# A nanobody against the helix and loops of a DUF370 protein

A lone tyrosine, the site's only aromatic residue, sat on a loop of the target, a DUF370 domain-containing protein from Bacillota. Nearby ran a helix mixing charged and hydrophobic side chains. Every structure and binding change here was computed by a model, not measured.

Target: MYIHLGNEISVSDKCVTGIFDLENTTIGKATKEFLERAEREKRVVNVSYEMPKSFIVCNERGREVVYISQISVATLRKRANTLF

Starting nanobody, numbered sequentially: EVQLQASGGGLVQAGGSLRLSCAASGRTSSIDTMAWFRQAPGKEREFVTAINRVLGTTSYTDSVKGRFTISRDNAKNTVYLEMNSLKPEDTAVYYCATRTGFRVSISRRPEEYDYWGQGTQVTVSS

Folding the sequences together gives this model.
């Protein structure tokens, strides 16, 4: 099952390890450092360059990839939960 | 296309305070970072401060750290620069600039900024 992240990009729900809010939460130091490291290591995929609402962490063949998406966490979690 | 309007400059005595505003309009949904640069007569444009609109991370050049504070109002697509303990050396035209396309890190290099305002004059007298 694939979760649509926007702009024709989808990820396997089996690879998703987390879905995180960028619009309705205070972003702590640990999260900023995580994102900075992922960007430096070229593990960030910008689904689009518009103002993001979420980031999605995936394990793709043992490599951690971070998708930056404009789709809300609520919508993405609903998509992830409709597997039945 | 983004338009930037900087305002709030003026003449102030050393030790005084000013608050600058930079309002963005147009295609603002892709703006990643809003920054202030300044240019004194006979000098190159230099980085002052920036804020990432999504993450809220900030960067300050050393000479203003502790005296200047950048903040954002994402609903108004506006950033503010609170300038305290002003010195004659702070005299410059202050430019706001934006980088489009979300990135985690903040750049201090003017060539990485896509849109620029016309600037606002800040003059600090001794």
């Amino acid at each position: 099952m694939y979760i649509h992240l926007g702009n024709e990009i989808s990820v396997s729900d089996k690879c998703v390890t987390g879905i995180f809010d960028l619009e309705n939460t205070t972003i702590g130091k640990a999260t900023k450092e995580f994102l900075e490291r992922a960007e430096r290591e070229k593990r960030v995929v910008n689904v689009s360059y518009e103002m993001p609402k979420s980031f999605i962490v995936c394990n793709e063949r043992g490599r951690e990839v971070v998708y930056i998406s404009q789709i809300s966490v609520a919508t993405l979690r609903k998509r992830a939960n409709t597997l039945f | 296309e983004v338009q930037l309007q900087a305002s709030g400059g003026g003449l102030v005595q050393a030790g005084g305070s000013l608050r600058l505003s930079c309002a963005a309009s147009g295609r603002t949904s892709s703006i990643d970072t809003m920054a202030w640069f300044r240019q004194a007569p006979g000098k190159e444009r230099e980085f002052v401060t920036a804020i990432n609109r999504v993450l809220g991370t900030t960067s300050y050049t050393d000479s203003v750290k502790g005296r200047f504070t950048i903040s954002r109002d994402n609903a108004k697509n506006t950033v503010y620069l609170e300038m305290n303990s002003l010195k004659p050396e702070d005299t410059a035209v202050y430019y706001c600039a934006t980088r489009t396309g979300f990135r985690v890190s903040i750049s201090r290099r003017p060539e990485e900024y896509d849109y620029w305002g016309q600037g606002t004059q800040v003059t600090v007298s001794s």

Initially, the binder's CDR1 met the target's E50 and M51, while CDR2 touched L22, I27, K32, M51 and P52. CDR3 spanned from that tyrosine, Y49, to the helix at L35, E36 and E39. Each round changed the reference, meaning the best design so far.

## The helix face and its flanks

Round 1 made S30->R, V104->F and S105->N, and the model's guess was stronger binding. In CDR3, F104 kept valine's helix contacts and reached the target's I68, as suits a larger hydrophobe. N105 retained serine's hydrogen bonds to the target's E39, adding bonds to R40 and the E36 backbone. In CDR1, R30 leaned on the target's Y49, though S29 lost its bonds. The trio shared the credit and became the reference.

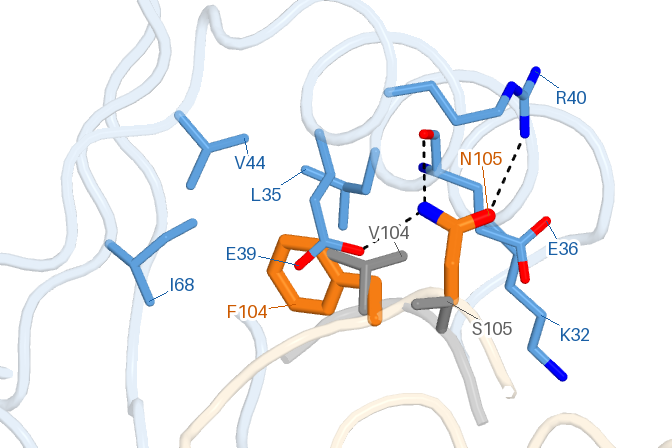
V104->F and S105->N near target E36, E39, R40 and I68, with old side chains gray, new ones orange and target residues blue. Here and below, any dashes link polar atoms that lie close in one sampled model; the text counts only contacts that most of the models share.

Introduced in round 2, L55->I, F104->Y and N105->A produced a large predicted loss. No reliable pose emerged, so explanations are inferences. Alanine could not make asparagine's side-chain bonds, and tyrosine may have pushed a hydroxyl toward the target's I68.

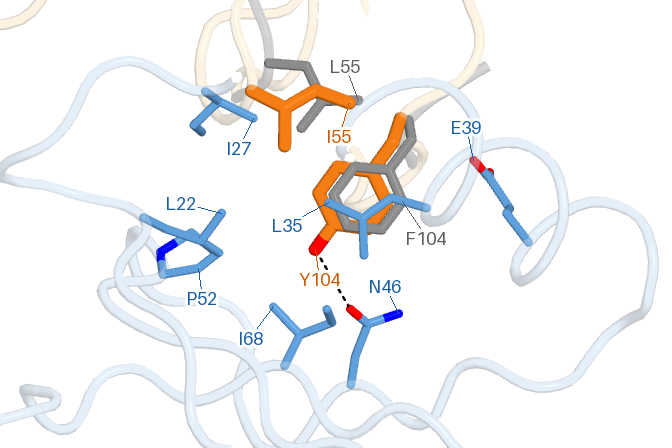
F104->Y and L55->I near target I27, L35, E39 and I68.

In round 3, L55->N and F104->M left the modelled hold far looser, with placement uncertain. Both old residues had touched the target's L35, which a polar amide and a flexible methionine may have covered less well.

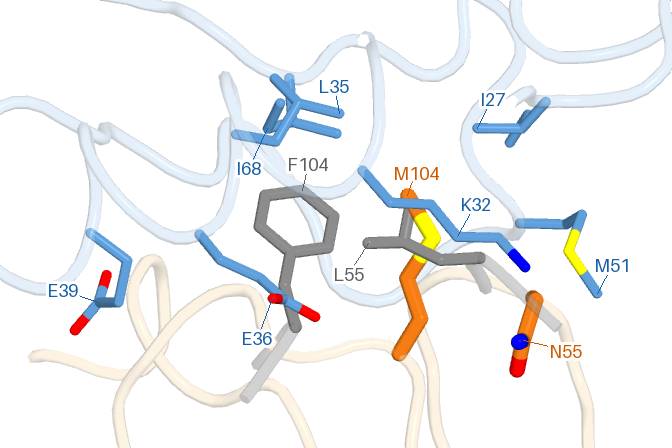
F104->M and L55->N near target K32, L35, E36 and I68.

When round 4 introduced R30->Y, F102->Y and R103->E, predicted binding declined steeply. The binder's F102 had lain along the target's Y49 to P52, and R103 against E39. Glutamate there might repel E39, but no dependable structure showed which change mattered.

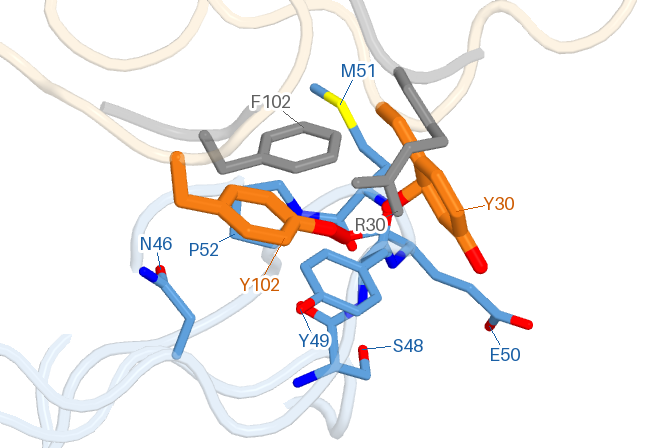
F102->Y and R30->Y near target Y49, E50, M51 and P52.

Per the model, round 5's L55->Q probably lowered affinity greatly. This single CDR2 change left the pose unresolved. Leucine had rested against the target's K32, L35 and E36, suggesting that it suited L35 and the carbon stems of the charged residues better than an amide did.

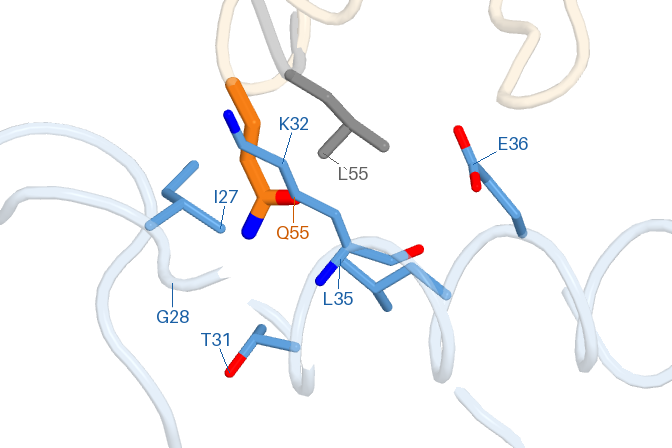
L55->Q, laid onto the earlier design's pose, near target K32, L35 and E36.

For round 6's S29->D and R103->E, the forecast was much weaker binding, without a credible pose. The binder's S29 had no stable contact, whereas R103 touched the target's E39. Repulsion was again plausible, though either added acid could have contributed.

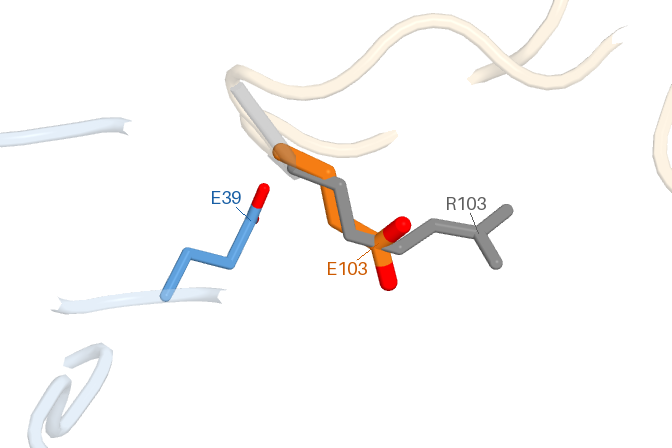
R103->E beside target E39.

Round 7's R53->Y and N105->Y produced a predicted loss and an uncertain placement. In CDR2, R53 had touched the target's M51. A ring at binder position 105 probably could not reproduce asparagine's compact hydrogen bonding.

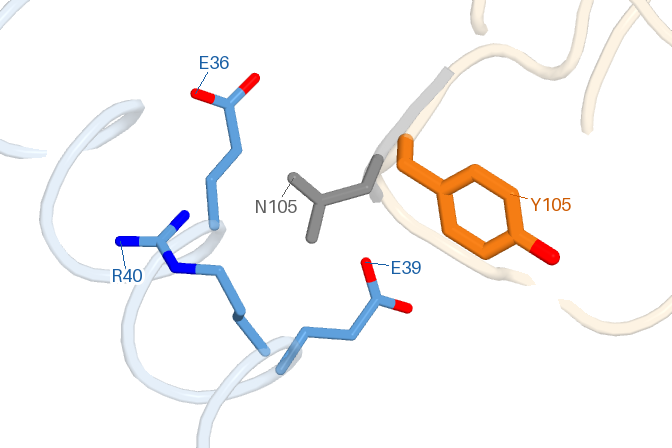
N105->Y near target E36, E39 and R40.

In round 8, R53->M and L55->E left the computed grip much looser, with no trustworthy pose. Methionine might suit the target's M51, but glutamate replaced a hydrophobic contact with an acid near the target's E36.

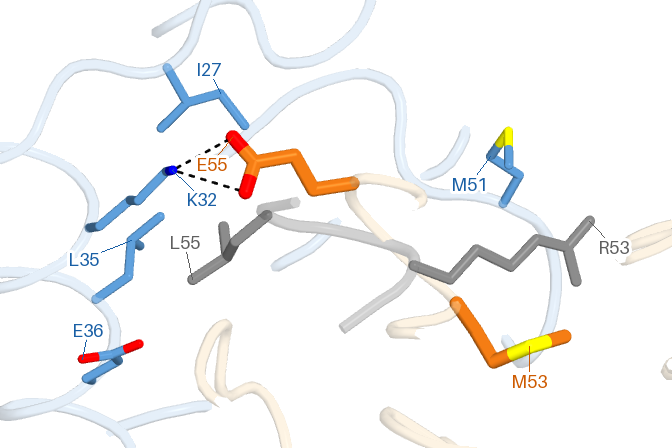
L55->E and R53->M near target K32, L35, E36 and M51.

## The methionine–proline loop and the helix

When D32->H and V54->L entered in round 9, predicted binding improved. The binder's D32 had lacked a steady partner, while H32 lay against the target's M51. L54, like valine, touched the target's P52. The binder's L55 regained the target's I27, although R30 and F102 lost their packing against Y49. Covering the methionine may have helped, but neither change was tested alone. Both were carried forward.

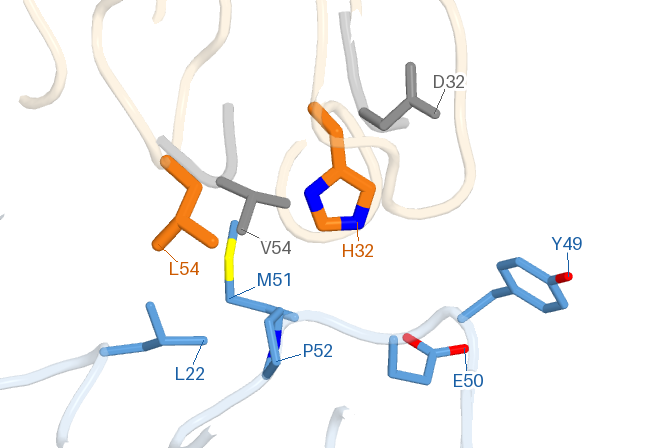
V54->L and D32->H near target L22, M51 and P52.

Per the model, round 10's F104->V and N105->R probably lowered affinity. Valine lost the target's I68. Arginine formed a salt bridge with the target's E36, but gave up asparagine's side-chain bonds and brought positive charge close to R40. The salt bridge apparently did not cover those costs.

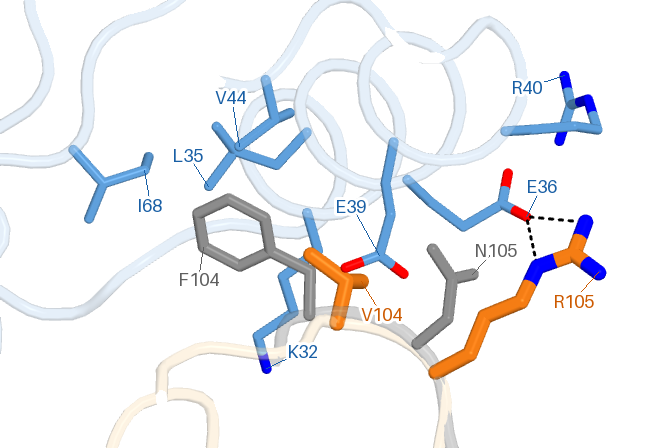
F104->V and N105->R near target E36, E39, R40 and I68.

Round 11 combined H32->L, T57->W and F104->Y, and the model's guess was far weaker binding. The binder's H32 had touched the target's M51, and T57 the target's K32. Tryptophan might have crowded the helix, but without a reliable pose the three changes could not be untangled.

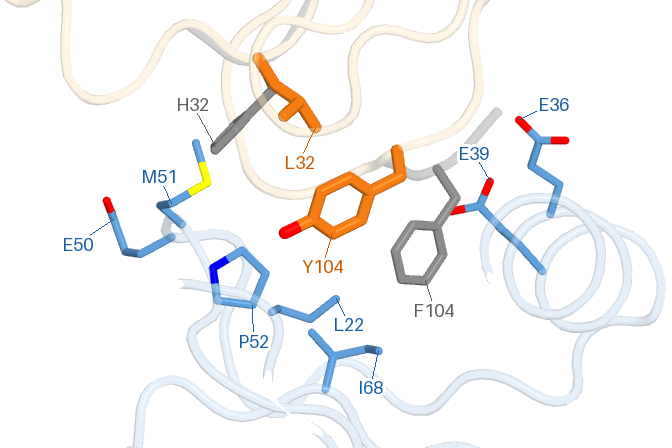
F104->Y and H32->L, laid onto the earlier design's pose, near target E39, M51 and I68.

## CDR3 and its neighbors

Introduced in round 12, T100->I produced essentially no change in predicted binding. Neither side chain consistently reached the target, so the added hydrophobicity presumably had nothing to cover. The reference stayed.

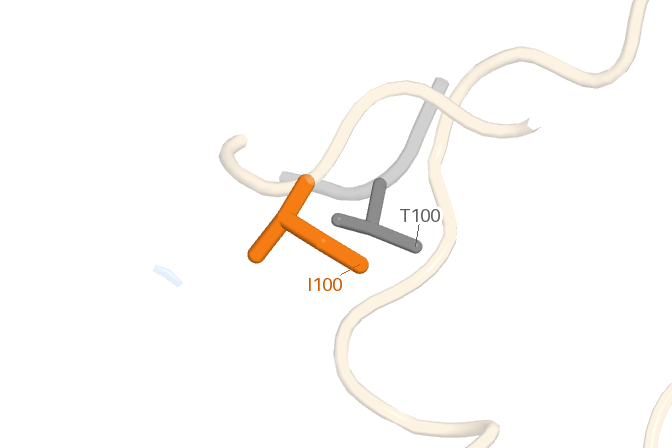
T100->I, with no target residue close enough to draw.

In round 13, N105->Y left the modelled hold far looser and the pose undetermined. Unlike round 7, this isolated the tyrosine. It probably fitted poorly where the small amide had bonded to the target's E36 backbone, E39 and R40.

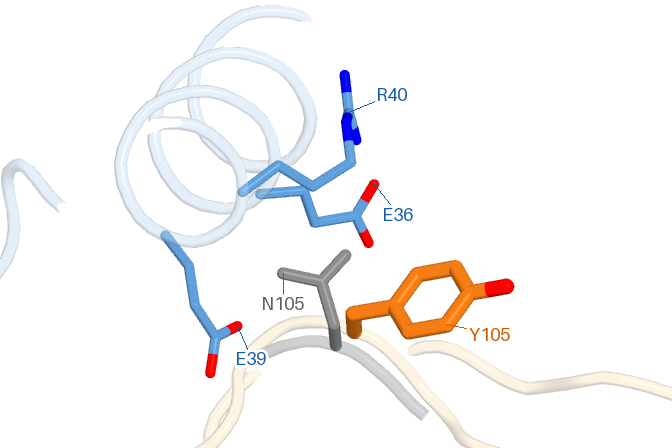
N105->Y beside target E36, E39 and R40.

When round 14 introduced R53->W and F104->Y, computed binding fell sharply, with no convincing placement. Tryptophan added bulk near the target's M51, and tyrosine added a hydroxyl near L35 and I68. Y104 had appeared repeatedly in poor designs, but never alone.

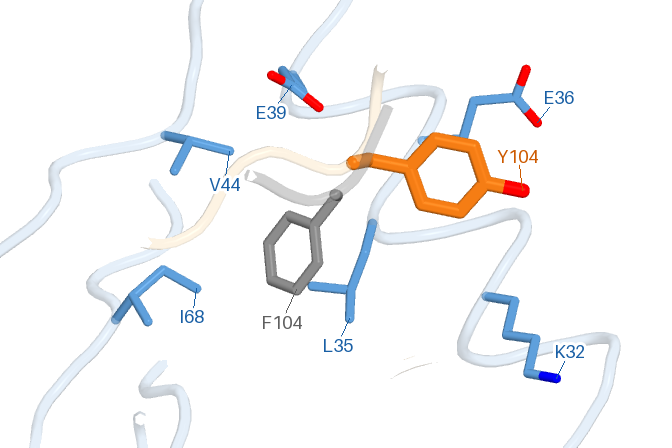
F104->Y near target L35, E39, V44 and I68.

Per the model, round 15's L54->Y and F102->Y probably cut affinity severely. Both old residues had touched the target's P52. Two larger, more polar side chains may have crowded it, though the pose was too uncertain to tell.

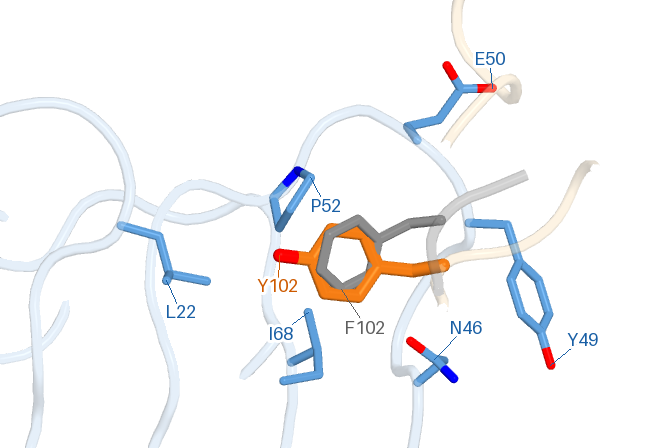
F102->Y near target L22, Y49, P52 and I68.

For round 16's G101->D, the forecast was much stronger binding. Glycine had only grazed the target's Y49, whereas aspartate lay against it. The binder's H32 also gained a hydrogen bond to the Y49 backbone and contact with E50, while L55 met the target's E36. A side chain here may have steadied CDR3 and its neighbors, since no salt bridge explained the gain. This became the reference.

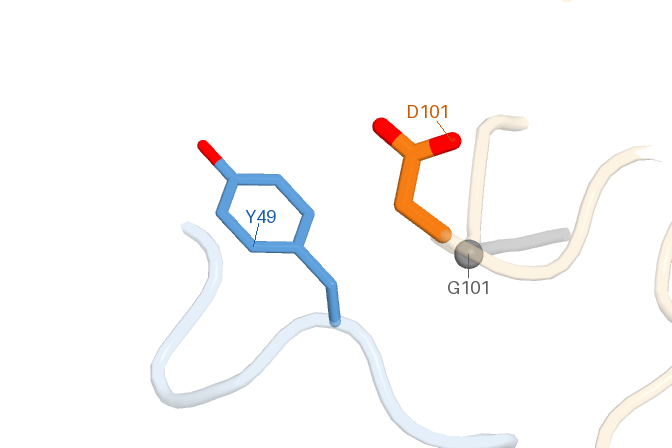
G101->D beside target Y49.

Round 17's L55->F, F104->V and N105->R produced a large predicted loss. F55 traded the target's E36 for L35, V104 lost V44 and I68, and R105 lacked asparagine's side-chain bonds. The binder's F102 also lost its backbone bond to the target's Y49, and T57 its bond to E36, suggesting that the disruption spread.

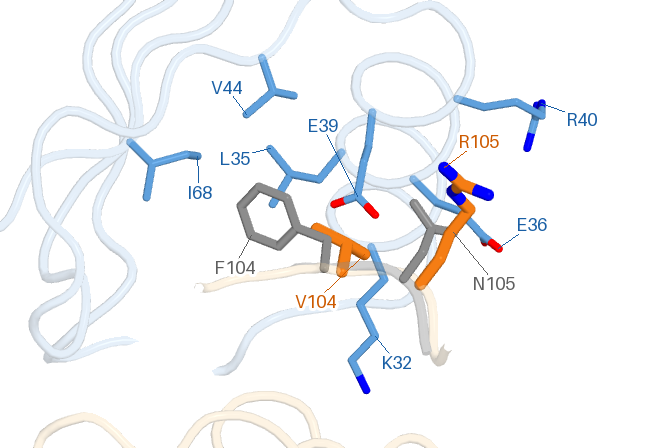
F104->V and N105->R near target E36, R40, V44 and I68.

In round 18, R53->T and D101->E left the modelled hold about as it was, and the reference stayed. Threonine scarcely reached the target's M51, while glutamate preserved the Y49 contact. Arginine's packing therefore seemed dispensable, unless the two changes offset each other.

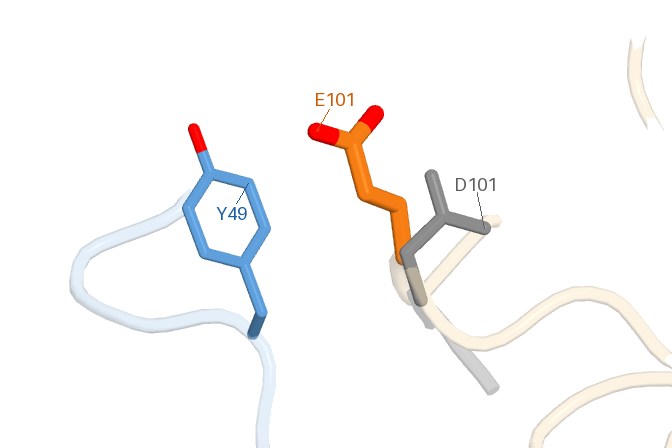
D101->E beside target Y49.

## The whole interface

The best design came from round 16 and carried S30->R, D32->H, V54->L, G101->D, V104->F and S105->N. Its predicted binding far exceeded that of the start, with moderate confidence in the interface.

Final nanobody: EVQLQASGGGLVQAGGSLRLSCAASGRTSRIHTMAWFRQAPGKEREFVTAINRLLGTTSYTDSVKGRFTISRDNAKNTVYLEMNSLKPEDTAVYYCATRTDFRFNISRRPEEYDYWGQGTQVTVSS

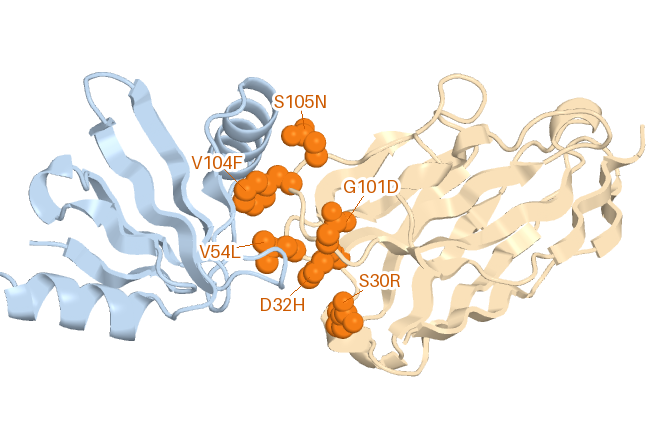
The final complex, with the target pale blue, the binder pale orange and side chains differing from the start as orange spheres.

Along the target's helix, the predictions favored hydrophobic cover with compact polar groups beside it. That meant leucine at binder position 55 against I27 and K32, phenylalanine at 104 reaching L35, V44 and I68, and asparagine at 105 bonding to E36, E39 and R40.

Along the target's Y49 to P52 loop, they favored aspartate, or perhaps glutamate, at binder position 101, alongside H32, L54 and F102. Positions 53 and 100 appeared less demanding.

The clearest things to avoid were glutamine at binder position 55 and tyrosine at 105, each damaging alone in the model. Other replacements at 55, tyrosine at 102 or 104, glutamate at 103, and valine at 104 with arginine at 105 were also disfavored, but were tested only in combinations.